# Reading the interface between a minibinder and LppJ

The target is lipoprotein LppJ from Mycobacteriaceae.

Target sequence: MFSGGSAAGLEGPEMTDEQTRAQVVEPAKRIVRSAGLNLIGAAFRFASCTDQIAPPFRGRVGMGFTFPADVDKQAYLEQIVAAMVDDGWIDGPPPGKRPHGRVLHMGGVMAIVAANPDYPDRGYIQILGECRNTGDHTHDSEVIVDELTG

Starting minibinder: MTEEEKIFEELEPALKSQVLFLKALGLEGMVKEYKEAYEKVKNDPKKSEKLLKIIEKAMNKPIGA

All structures and binding effects here are computed predictions, and experiments might show something different.

## Helix 1 and the C-terminal loop

What does L20F, a swap of leucine for an aromatic residue in helix 1, do to the starting design?

Prediction: Computed binding is about the same, so the starting design remains the current lead. The start has no reliably modelled pose for comparison. The new Phe20 rests against the target's Ser141 and Val143, but brings no clear advantage.

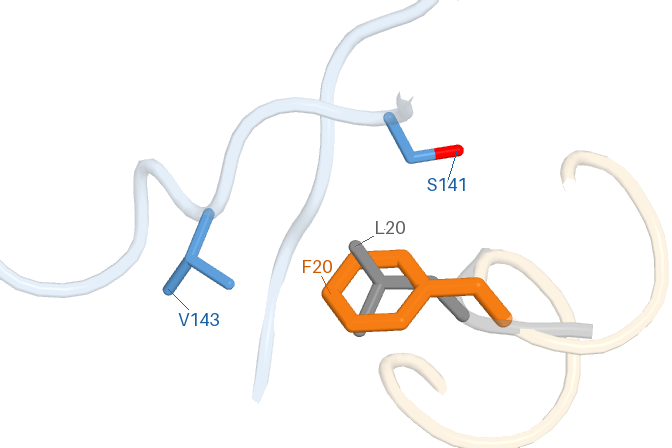
L20F near target Ser141 and Val143, with the old side chain in gray, the new one in orange and target residues in blue. Only one of the repeated predictions is pictured each time, with dashes for its possible hydrogen bonds; the text goes by what most predictions agree on, which may be fewer bonds.

What if L25K puts a positive charge at the end of helix 1?

Prediction: Predicted affinity is lower, and Leu25 stays. Neither version docks with confidence, so no contact explains the drop. This position may prefer a nonpolar side chain, since burying a charge is costly.

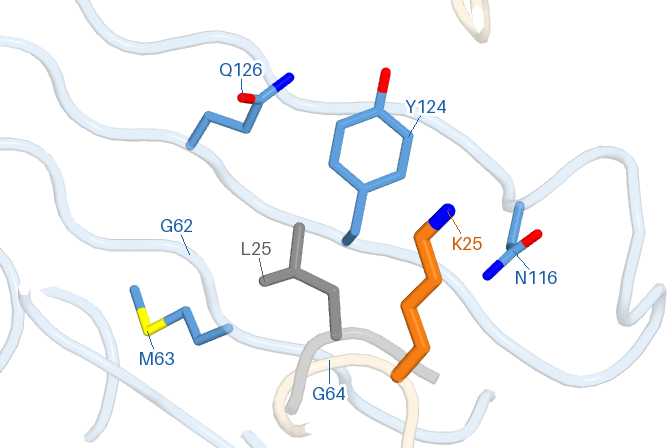
L25K with target Gly62, Met63, Tyr124 and Gln126.

How does F21S, trading a ring in helix 1 for a small polar group, compare?

Prediction: It is inferior by the score, so the binder keeps Phe21. The pose is uncertain before and after, though losing a broad hydrophobic surface is a plausible cost.

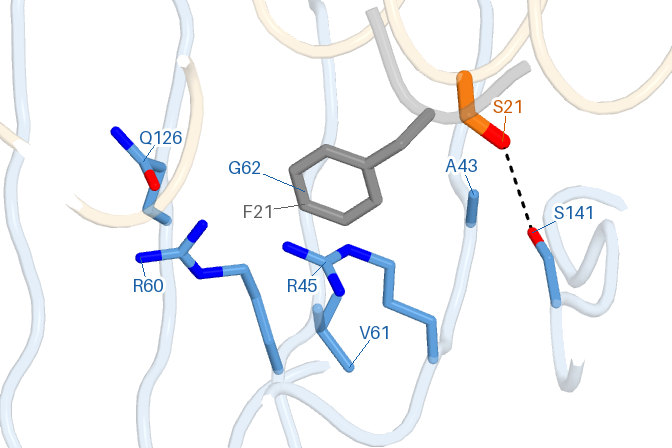
F21S with target Ala43, Arg45, Arg60 and Gly62.

Suppose L25A trims the last side chain of helix 1 to a methyl group. What follows?

Prediction: Computed binding hardly moves, and the current lead stands. The pose remains unresolved, but the contrast with lysine suggests that losing bulk here matters less than gaining a charge.

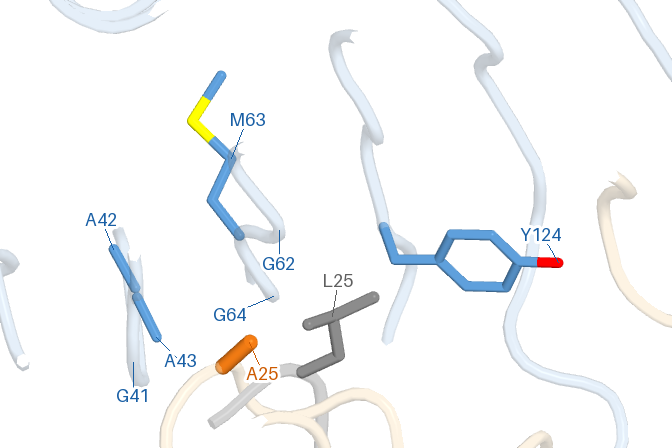
L25A with target Gly62, Met63, Gly64 and Tyr124.

What comes of G64P in the binder's C-terminal loop?

Prediction: The design is level by the score and is set aside. Proline restricts a backbone that glycine leaves flexible, yet neither version settles convincingly on the target.

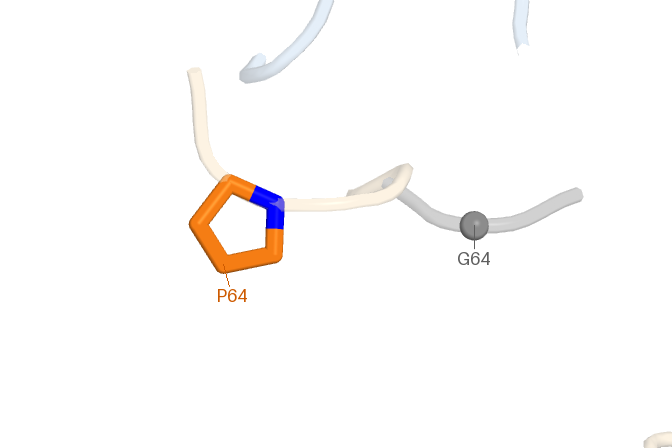
G64P, with the old binder laid onto the new pose and no target residue close enough to draw.

And P13E, which replaces a proline within helix 1 with glutamate?

Prediction: Computed binding goes up, and this design becomes the current lead. The binder now has a credible pose, in which Glu13 only grazes the target's His139. The gain may therefore come from the helix itself: proline lacks the backbone amide hydrogen that helical hydrogen bonding needs, and glutamate restores it.

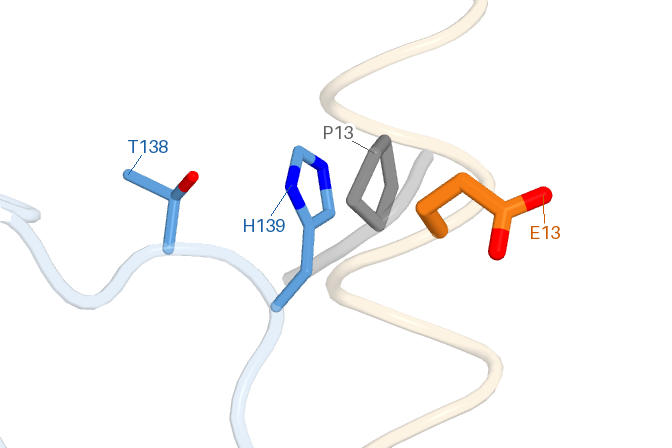
P13E with target Thr138 and His139.

## Around the turn between helices 1 and 2, and the tail

What happens when M30A shortens a side chain in helix 2?

Prediction: Predicted affinity is essentially unchanged, and Met30 stays. Either residue merely brushes the target's Asp118. Elsewhere, binder Leu25, Leu52 and Glu56 gain packing against target Met63, Ile53 and Asp51, respectively, to no net benefit.

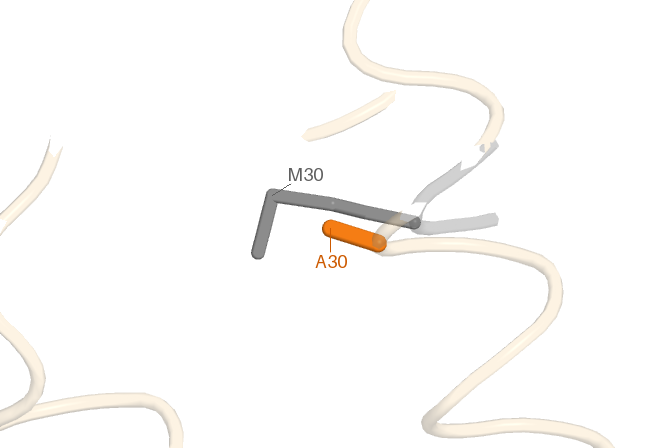
M30A, with no target residue near enough to be shown.

How does L25M, placing methionine at the end of helix 1, fare?

Prediction: It is predicted to improve binding, and the current lead becomes P13E/L25M. Leucine lay against the target's Gly62 and Tyr124; methionine keeps both and also reaches Met63 and Gln126. Nearby, the backbone of binder Ala24 gains a hydrogen bond with that of target Ala42, and the backbone of binder Gly26 bonds to target Arg122. A longer, unbranched nonpolar chain seems to fit these strands more closely.

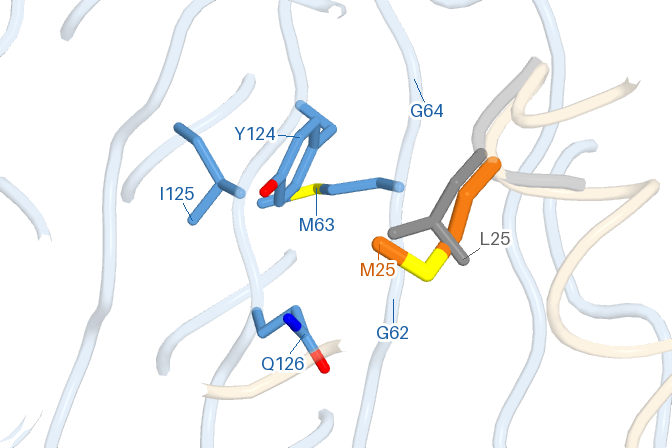
L25M with target Gly62, Met63, Tyr124 and Gln126.

What does I63L, which moves a side-chain branch in the C-terminal loop, do?

Prediction: Computed binding holds steady, so Ile63 is retained. Isoleucine leans on the target's Gln126, whereas leucine meets Ile112 and Leu128. The backbone of binder Pro62 gains a hydrogen bond to target Tyr124, but binder Glu56 comes close to the like charge of target Asp51. These effects may cancel.

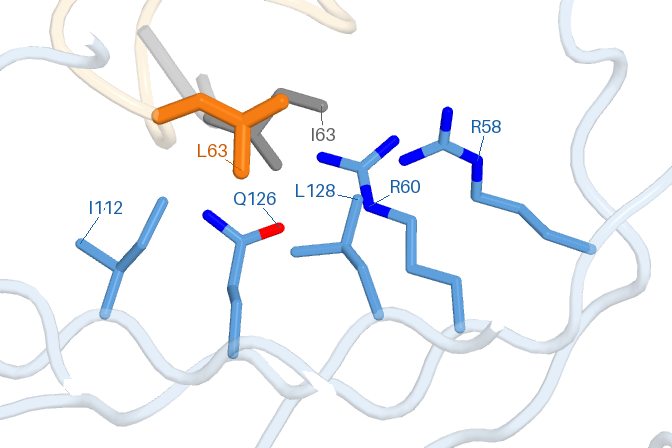
I63L with target Ile112, Gln126 and Leu128.

What if A24Y introduces an aromatic ring near the end of helix 1?

Prediction: Computed binding goes down, and the mutation is dropped. Alanine nestles against the target's Ala42 and Ala43, with a backbone hydrogen bond to Ala42. Tyrosine touches target Ala43 and Val143 but loses that bond, and the link from binder Gly26 to target Arg122 also goes. The ring probably holds the helix end away from the strand.

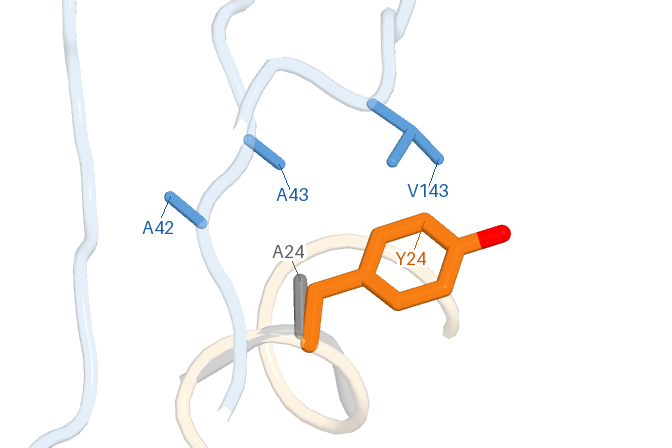
A24Y with target Ala42, Ala43 and Val143.

## The faces of helices 1 and 3

How does the binder respond to L52V, a smaller hydrophobic residue in helix 3?

Prediction: It ties by the score, leaving the current lead in place. Leucine contacts the target's Ile53, while valine finds no lasting partner, so that contact appears dispensable.

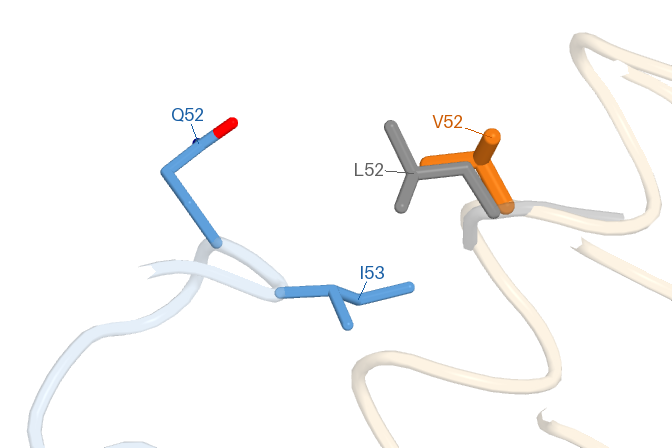
L52V with target Gln52 and Ile53.

What about A24G, which removes a methyl group from helix 1?

Prediction: Predicted affinity is lower, and Ala24 stays. Glycine preserves the backbone bond with target Ala42 but gives up the packing on Ala42 and Ala43. A new contact between binder Leu20 and target Ser141 does not compensate. Alanine seems small enough to allow a close approach while still filling space, and it also favors a helix more than glycine does.

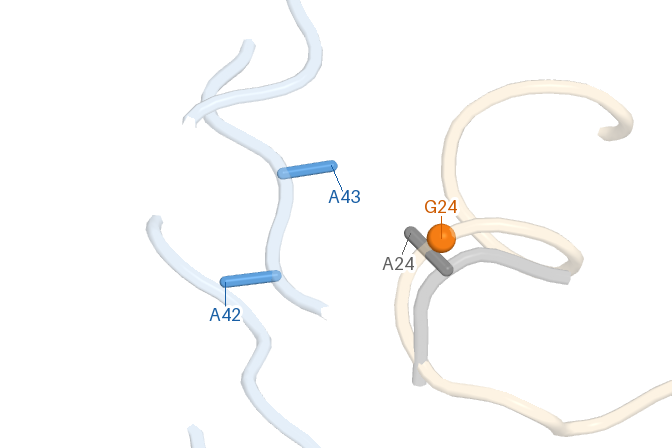
A24G with target Ala42 and Ala43.

Where does Q18H, exchanging an amide for an imidazole in helix 1, leave the design?

Prediction: Modelled affinity is much the same, and Gln18 is kept. Glutamine hydrogen-bonds to the target's Arg45, which histidine scarcely reaches. Other shifts may offset this: binder Ser17 bonds to the backbone of target His139, binder Met59 meets target Arg45, and binder Glu28 trades packing on target Tyr119 for a salt bridge with Arg122.

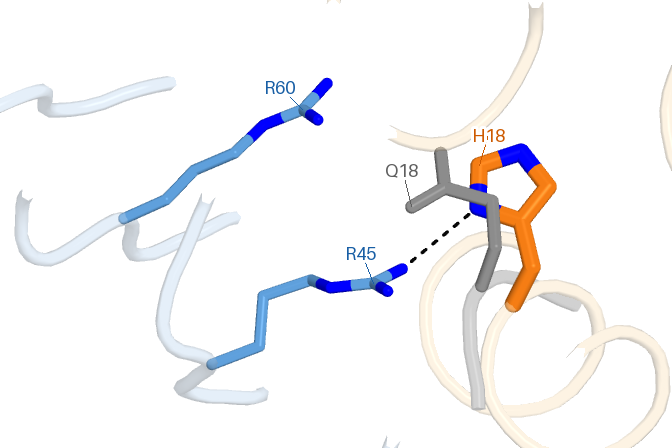
Q18H with target Arg45 and Arg60.

What if L52N puts a polar side chain in helix 3?

Prediction: Computed binding shows no real change, so Leu52 remains. Packing on the target's Ile53 gives way to a glancing touch on Gln52. As with valine, this suggests that the position contributes little.

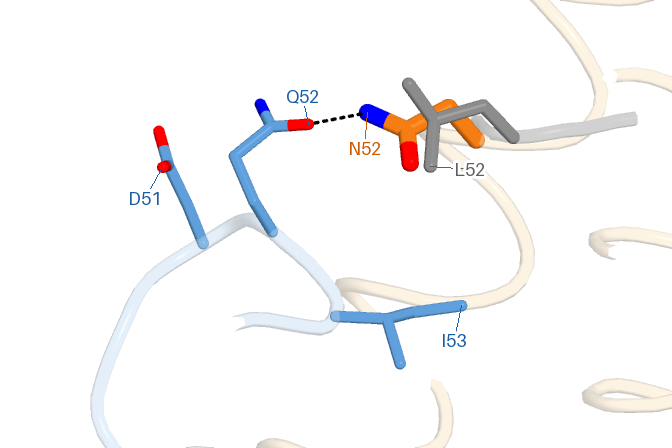
L52N with target Asp51, Gln52 and Ile53.

How does L20W, bringing tryptophan into helix 1, turn out?

Prediction: It is predicted to impair binding and is not carried forward. Leucine rests on the target's Val143, and tryptophan extends over Ala43, Ser141 and Glu142 as well. Binder Gln18, Glu28 and Ile63 even gain interactions with target Arg60, Arg122 and Ile112, respectively. However, binder Ser17 loses its backbone hydrogen bond to target Ser141, and binder Ala24 loses its packing on target Ala42 and Ala43. The large ring may disturb a close fit that is worth more than the added contacts.

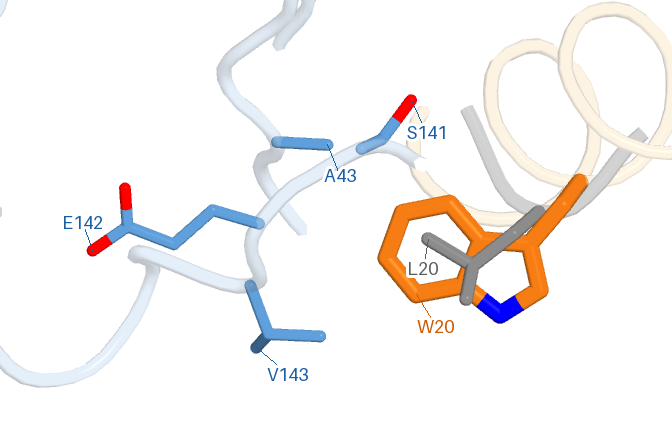
L20W with target Ala43, Ser141, Glu142 and Val143.

What is the effect of M25H, which sets histidine at the end of helix 1?

Prediction: Predicted affinity is far lower, and the current lead keeps Met25. Methionine lay across the target's Gly62, Met63, Tyr124 and Gln126; with histidine, the binder can no longer be placed reliably. Together with the earlier lysine, this suggests a site that tolerates polar groups poorly.

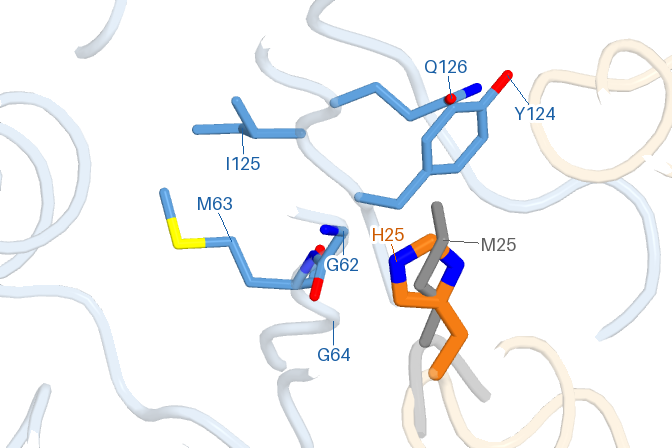
M25H with target Gly62, Met63, Tyr124 and Gln126.

What does E56Y, replacing an acid with an aromatic residue in helix 3, do?

Prediction: The design is far superior by the score and becomes the current lead. Glutamate sat against the target's Asp51, another acid, whereas tyrosine lies on the hydrophobic Ile53. Relief of repulsion and better nonpolar packing could both contribute.

Helix 1 adjusts too. Binder Ala14 now meets target His139, and binder Ser17 gains hydrogen bonds to target Arg45 and the His139 backbone. Backbone bonds from binder Ala24 to target Ala42 and from binder Gly29 to target Asp118 are lost, so neither seems essential.

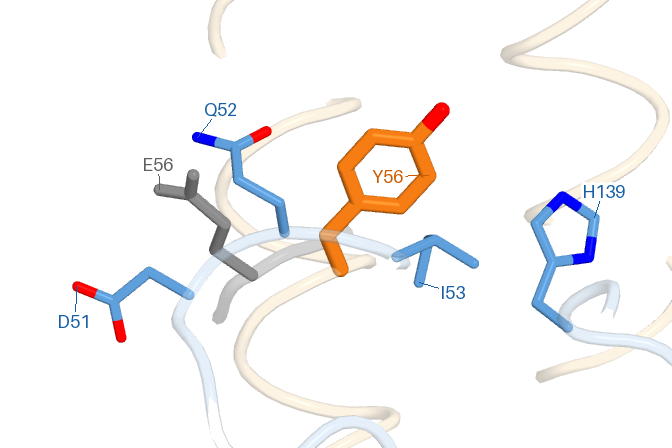
E56Y with target Asp51, Gln52, Ile53 and His139.

## The whole interface

The best design overall is P13E/L25M/E56Y, with a confidently modelled interface and far higher predicted affinity than the start.

Final sequence: MTEEEKIFEELEEALKSQVLFLKAMGLEGMVKEYKEAYEKVKNDPKKSEKLLKIIYKAMNKPIGA

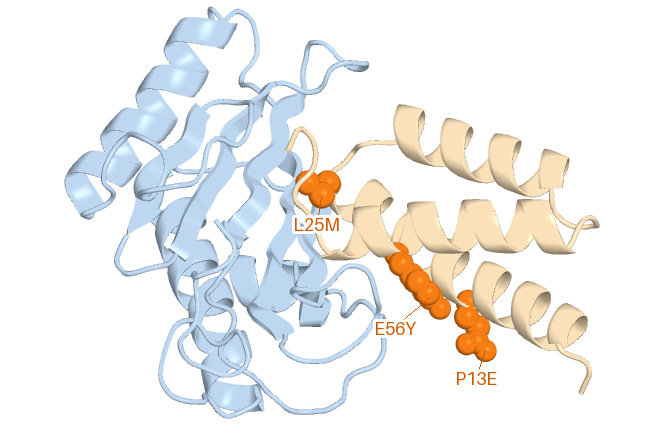
The final complex, with the target in pale blue, the binder in pale orange and the side chains of P13E/L25M/E56Y as orange spheres.

What, then, does LppJ want from a binder? The predictions favor a helix lying close against its strands, with glutamate rather than proline at binder position 13. On that helix, Phe21 spreads an aromatic ring over target Ala43, Phe44, Arg45, Arg60 and Gly62. Binder Ala24 fits a methyl group against target Ala42 and Ala43, and binder Met25 extends a flexible nonpolar chain toward target Met63 and Tyr124. In helix 3, the favored residue at position 56 is tyrosine, against target Ile53.

Polar contacts surround this core, though most were not tested by mutation. Binder Ser17 and Gln18 hydrogen-bond to target Arg45, binder Glu28 pairs with target Arg122, and the backbone at the end of helix 3 engages target Arg60. Binder positions 18, 30, 52 and 63 tolerate the substitutions tried.

The predictions disfavor lysine or histidine at binder position 25, serine at 21, glycine or a bulky ring at 24, tryptophan at 20, and an acid at 56 beside the target's Asp51.